The target was an S-protein homolog from the IRL clade.

Target sequence: MIVFVSFDKGTFAFESREDFSINPKVHVVITNGLDAPTTSKNITVHCKSKDDDLGFHTLMFGESWDFTFRPLVFPRWQETLFFCSFTWPKDPLLHYLDVYNQKKDECIECLWKITSKGGCKYNSNLKKYDVCVPWKSVQVVGANNSSKI

Starting minibinder sequence: MLTQEEIWELFPEYLRRKRAEELGLDPDSLDPPAVIKSMSDEEFRDAFAEQLRELAEERRRAQ

The predicted pose of the binder on its target:
Amino acid sequence: MIVFVSFDKGTFAFESREDFSINPKVHVVITNGLDAPTTSKNITVHCKSKDDDLGFHTLMFGESWDFTFRPLVFPRWQETLFFCSFTWPKDPLLHYLDVYNQKKDECIECLWKITSKGGCKYNSNLKKYDVCVPWKSVQVVGANNSSKI
Amino acid sequence: MLTQEEIWELFPEYLRRKRAEELGLDPDSLDPPAVIKSMSDEEFRDAFAEQLRELAEERRRAQ
């Protein structure tokens, strides 16, 4: 009948939601979808908001990393924004994009696939990663000059 | 040579200096965490983008 207590791994903590009972958590998932011929390349991702630094994570092809947070409740001018920077080997560009913007995004599960041309967000209506955003990219090259004109 | 980690390590000090320039203050009079707290999330992201642009320009000029 009721299976209350099962410490389901203890990996998932509990949340105190008394102050935010109407404020659901948002789940962002970032997957390395860097296409062939780059399947041997890892992506290093670093995500931040103004208030949070989520650290550096290196993802093999097909690997995912995720985080959760609670968006600000009111007012709208205090909206949460997470953005991430991405690098991968043999590429002189630092790539970045917004993975969640409270002004624009309505997703509770915000799924991103990272490709060489940008990030593609999952469209739950079509069940496809077809909402694509091109990279914002900046050449902050070390010794390996590629094309810097 | 800058890595992604180094760029992020420089960012709080960059923000403090930019805010001091805007206000006509000595940078040492500002606290980076307090500067960050005073920003909107969009301002924070835009400042990061500007830091990157400035770093790329500095690198080109050093050549």

All structures and changes in binding described here were predicted computationally, and none was measured.

## Trial 1: M1T and F44E

Two substitutions, M1T and F44E, were made in the binder, and the predicted outcome was a steep decline in binding. The variant could not be placed reliably on the target. In the starting design, Met1 had touched target Gly142, while Phe44, in the third helix, had rested against target Lys48, Ser49, Lys50 and Phe83. Glutamate may have suited this partly nonpolar patch poorly, but its effect could not be separated from that of threonine.

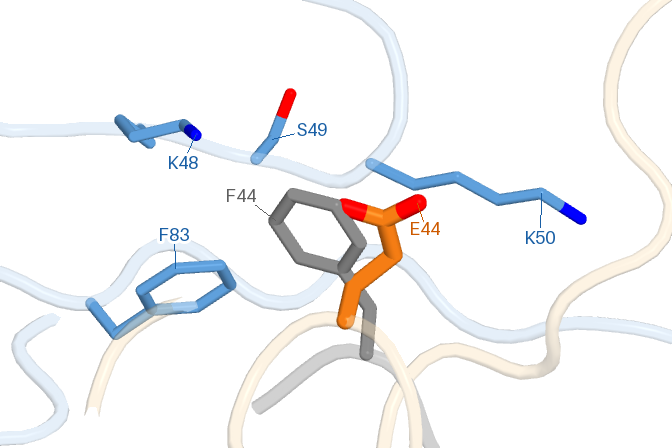
F44E near target Lys48, Ser49, Lys50 and Phe83, with the old side chain in gray, the new one in orange and target residues in blue. These views use one predicted model apiece and draw its polar contacts as dashes; the text follows the consensus of the predictions, so the two can differ.

## Trial 2: M1L

M1L greatly weakened the predicted interaction with the starting design's target, leaving no dependable binding arrangement. Leucine is hydrophobic like methionine, and the small terminal contact with target Gly142 offered little explanation. Since changing position 1 alone could have this effect, the previous decline need not have come from Glu44.

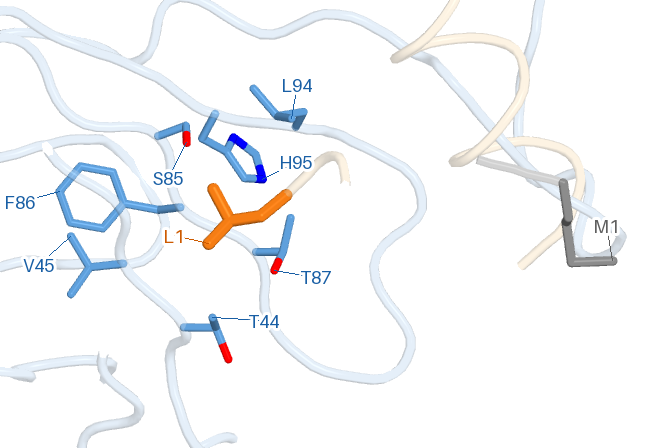
M1L superimposed on the parent's pose, near target Thr44, Val45, Ser85, Thr87 and Leu94.

## Trial 3: R53E and R59Q

R53E and R59Q made the binder a better predicted partner for the target, and this variant became the parent. Position 53 only grazed target Val138 before and after. Arg59 had scarcely reached target Val140, whereas Gln59 lay against it and hydrogen-bonded to the backbone of target Val140 and Val141. An amide suits exposed backbone, making Gln59 the likelier contributor, although it was not tested alone.

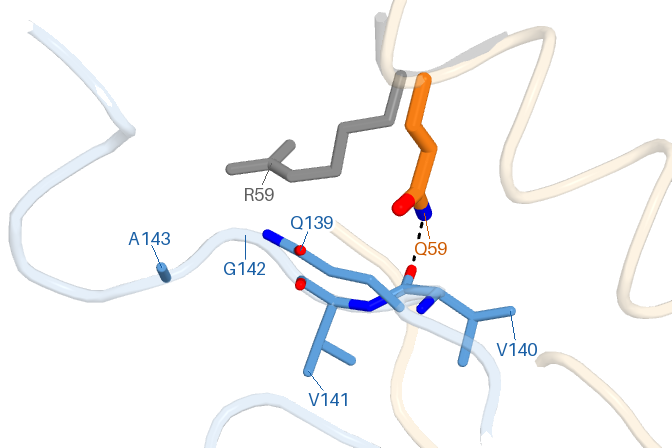
R59Q beside target residues Gln139 to Ala143.

## Trial 4: E5D and E53S

For E5D with E53S, the computed change in binding was a decrease, and the parent was kept. Asp5, in the first helix, preserved the contact with target Phe56, while Ser53 lost the faint one with target Val138. Both new residues favor helices less than glutamate does, which may have added to the cost.

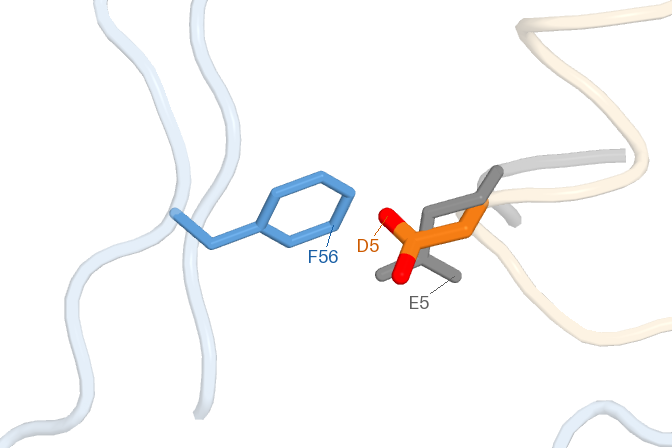
E5D beside target Phe56.

## Trial 5: K37Y and E53N

Under K37Y and E53N, predicted binding was far worse, and the complex was uncertain. Lys37, in the second helix, had formed a backbone hydrogen bond with target Lys50, which tyrosine could in principle also make. Glu53 had only brushed target Val138. Neither contact accounted for so large a decline.

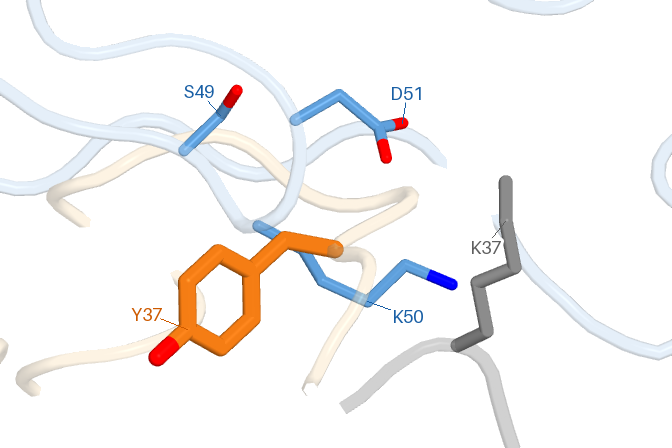
K37Y superimposed on the parent's pose, near target Ser49, Lys50 and Asp51.

## Trial 6: F44L

The single substitution F44L produced a sharp fall in predicted binding, with no trustworthy placement of the binder. Leucine kept the position hydrophobic but removed the ring that had met target Lys48, Ser49, Lys50 and Phe83. The smaller surface may have been insufficient in this particular parent.

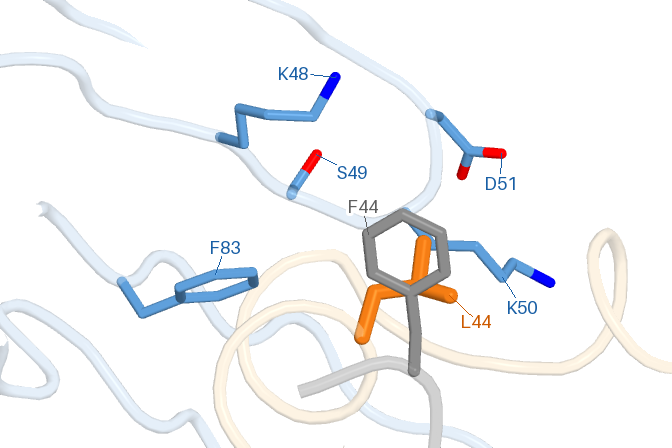
F44L superimposed on the parent's pose, near target Lys48 to Asp51 and Phe83.

## Trial 7: F44L and F48A

F44L combined with F48A greatly weakened the modelled interaction, and no reliable complex emerged. The binder's two phenylalanines, a helical turn apart, had both contacted target Phe83. Alanine would cover little of that ring, but F44L alone had already caused a large decline, so the cost of Ala48 remained unknown.

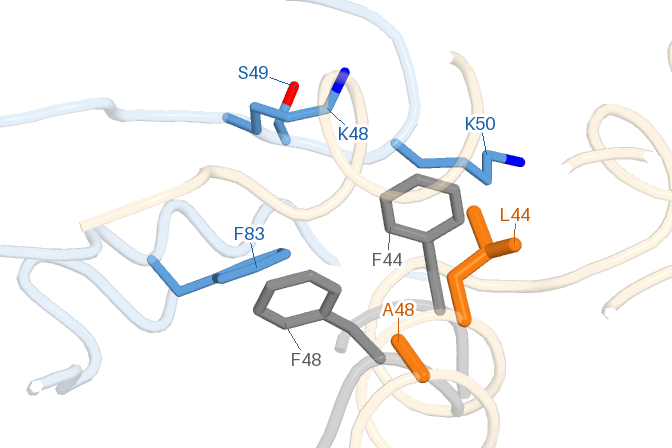
F44L and F48A superimposed on the parent's pose, near target Lys48, Ser49, Lys50 and Phe83.

## Trial 8: S40L and F48Y

With S40L and F48Y, the binder was predicted to bind much less well, and its position was unresolved. Ser40, in the loop before the third helix, had lightly touched target Lys50 and Trp77, while Phe48 had met target Phe83. Leucine's bulk may have disturbed the loop, or tyrosine's hydroxyl may have lacked a polar partner.

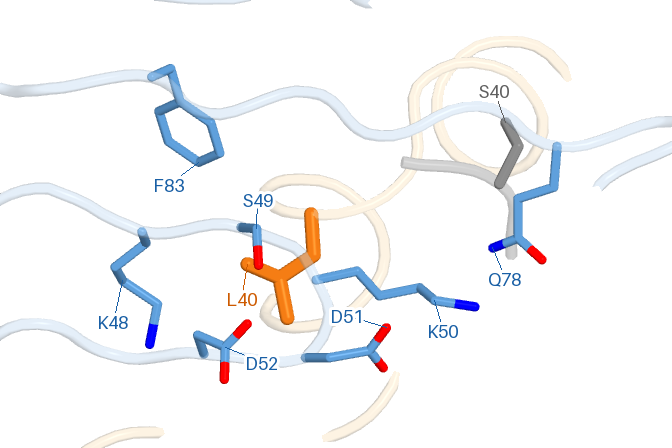
S40L superimposed on the parent's pose, near target Lys48 to Asp52, Gln78 and Phe83.

## Trial 9: R45V and Q63N

For R45V with Q63N, the predicted change was a large decrease, without a credible bound arrangement. Arg45 had lain against target Leu81 and Phe83 and formed a salt bridge with target Asp98. Valine offers neither that reach nor the charge. Because the binder's terminal Gln63 had no persistent target contact, R45V was the more plausible cause.

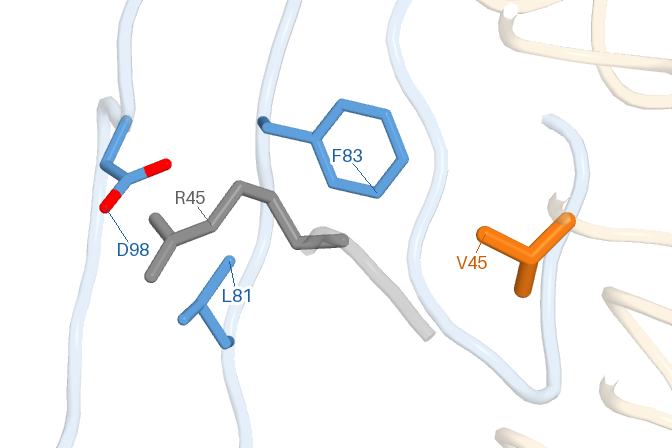
R45V superimposed on the parent's pose, near target Leu81, Phe83 and Asp98.

## Trial 10: E42Q and F44L

Under E42Q and F44L, computed binding was far poorer, and the binder could not be positioned with confidence. Neutral glutamine could not reproduce the salt bridge from Glu42 to target Lys103. However, the accompanying replacement of Phe44, beside target Phe83, was itself sufficient for such a decline, obscuring the value of that charge.

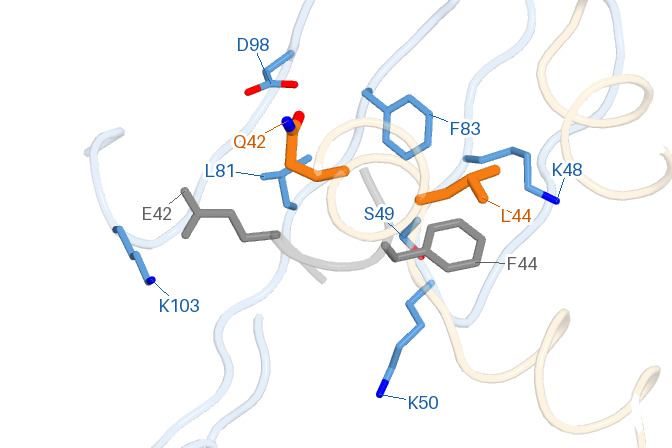
F44L and E42Q superimposed on the parent's pose, near target Lys48, Lys50, Phe83 and Lys103.

## Trial 11: Q4I and E5Q

Q4I and E5Q were introduced into the first helix, and predicted binding declined steeply, leaving the interface undefined. Gln4 had hydrogen-bonded to target Ser85 and Thr87 while touching target Phe56 and Leu94. Isoleucine's side chain cannot form these bonds, a probable liability, although the change at Glu5, also against target Phe56, could have contributed.

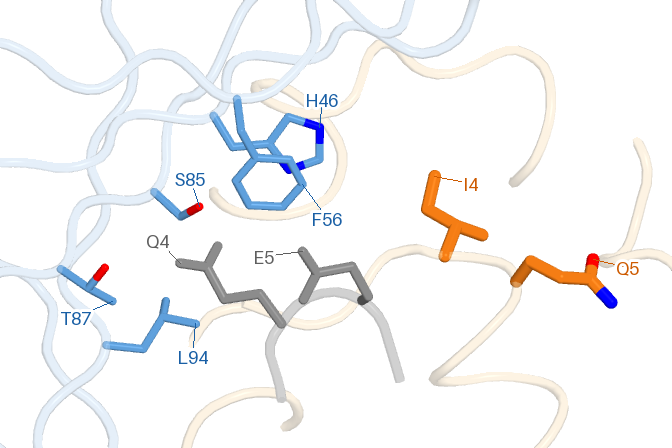
Q4I and E5Q superimposed on the parent's pose, near target His46, Phe56, Ser85, Thr87 and Leu94.

## Trial 12: E42D and F44S

E42D with F44S left the predicted interaction about the same, and the parent was retained. Asp42 maintained the salt bridge to target Lys103, while Ser44 only skimmed target Lys48 and Phe83. Elsewhere, the binder's Phe11, Asp41 and Phe48 gained contacts with target Lys48, Lys50 and Ser85, respectively. Binder Met39 lost its backbone hydrogen bond to target Lys50, but Asp41 was no longer near the like-charged target Asp51. These adjustments may have offset the missing ring, which was evidently not indispensable.

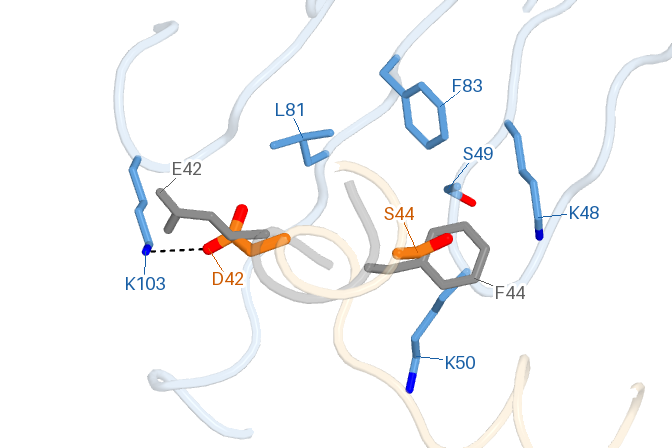
F44S and E42D near target Lys48, Lys50, Leu81, Phe83 and Lys103.

## Trial 13: E5K and D41N

E5K and D41N improved the binder's predicted binding, and both were carried forward. Lys5 made less contact with target Phe56 than glutamate had. At the start of the third helix, Asn41 kept the hydrogen bond to the backbone of target Lys50, exchanged the one to target Leu81 for one to target Glu79, and still rested against Leu81. It also removed the negative charge near target Asp51. Relief of that repulsion was a plausible explanation, though neither substitution was isolated.

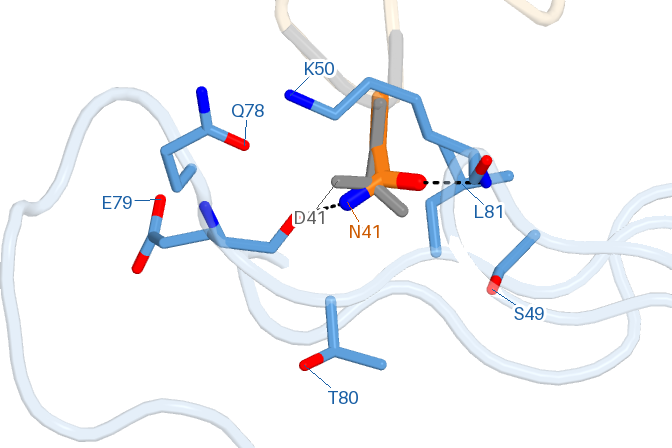
D41N among target Ser49, Lys50 and Gln78 to Leu81.

## Trial 14: R45A and L52I

For R45A with L52I, computed binding decreased greatly, and no convincing complex was obtained. Alanine removed Arg45's means of pairing with target Asp98 and covering target Leu81 and Phe83, as valine had earlier. Leu52 had fitted against target Tyr96 and Val138, where isoleucine's different branching may have been awkward. Either substitution could have been responsible.

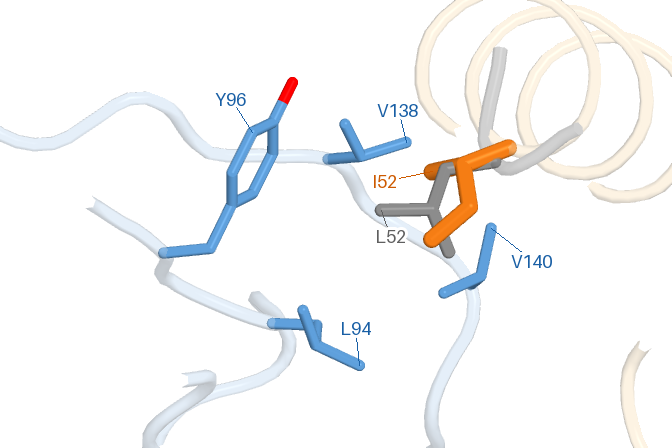
L52I superimposed on the parent's pose, near target Leu94, Tyr96, Val138 and Val140.

## Trial 15: F44L

Under F44L, predicted binding was better this time, and the variant became the parent. Leu44 retained contact with target Lys48, Lys50 and Phe83, losing Ser49. Binder Gln4 gained a hydrogen bond to the backbone of target Thr44 and lost contact with target Leu94. Binder Trp8 switched its hydrogen bond from target His46 to Ser85 and came against target Phe56. This parent differed from that of trial 6 only by E5K and D41N, so one or both apparently allowed leucine to be accommodated.

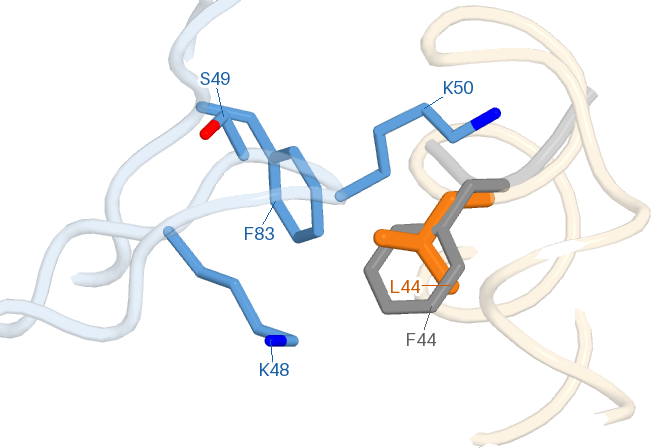
F44L near target Lys48, Ser49, Lys50 and Phe83.

## Trial 16: F11H and F48Y

F11H and F48Y brought a large decline in predicted binding, with no secure placement on the target. Phe11 had grazed target Phe83, and Phe48 had rested on target Phe83 and Ser85. Both substitutions added polarity beside that aromatic ring. Tyr48 had now appeared in two much poorer variants, suggesting an unwelcome hydroxyl, but it was never tested alone.

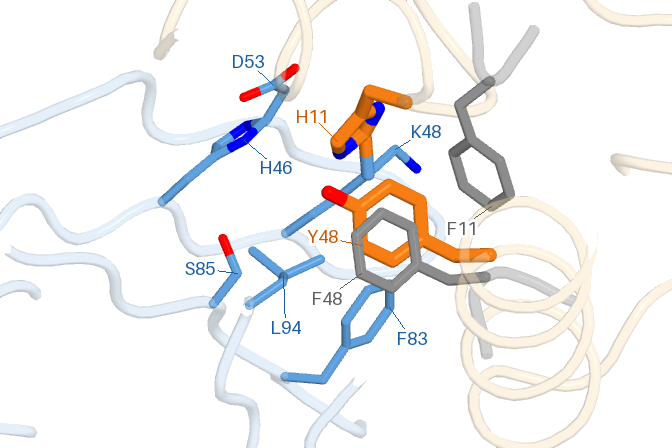
F48Y and F11H near target His46, Lys48, Asp53, Phe83, Ser85 and Leu94.

## The final design and the target's preferences

The best design was that of trial 15, carrying E5K, D41N, F44L, R53E and R59Q. Its interface was modelled with confidence, and its predicted binding far exceeded that of the starting design.

Final sequence: MLTQKEIWELFPEYLRRKRAEELGLDPDSLDPPAVIKSMSNEELRDAFAEQLEELAEEQRRAQ

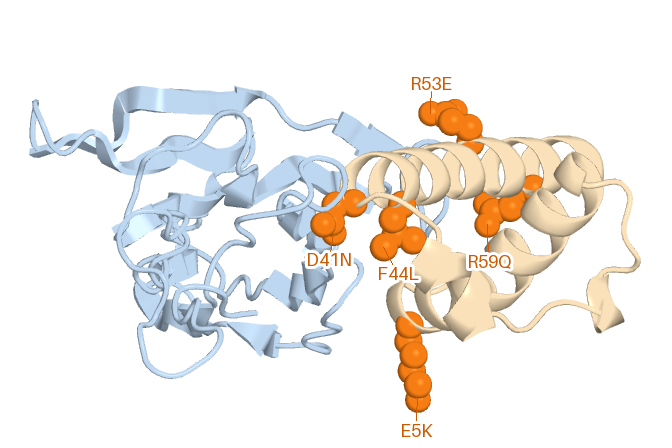
The final complex, with the target in pale blue, the binder in pale orange and side chains that differ from the start as orange spheres.

The predictions favored nonpolar coverage of target Phe83 and its neighbors by binder Trp8, Leu44 and Phe48, extended by Leu52 against target Leu94, Tyr96 and Val138. Position 44 depended on context, with leucine preferred only once Lys5 and Asn41 were present.

Around this core, the favored binder placed amides where they could form hydrogen bonds: Gln4 at target Thr44, Ser85 and Thr87, Asn41 at the backbone of target Lys50 and Glu79, and Gln59 at that of target Val140. It also kept an acidic residue at position 42 for target Lys103 and the long, positive Arg45 for target Asp98.

The predictions argued against replacing binder Met1 and, less firmly because the substitutions came in pairs, against shortening Arg45, making position 4 nonpolar, adding a hydroxyl at position 48 or leaving a negative charge at position 41 beside target Asp51.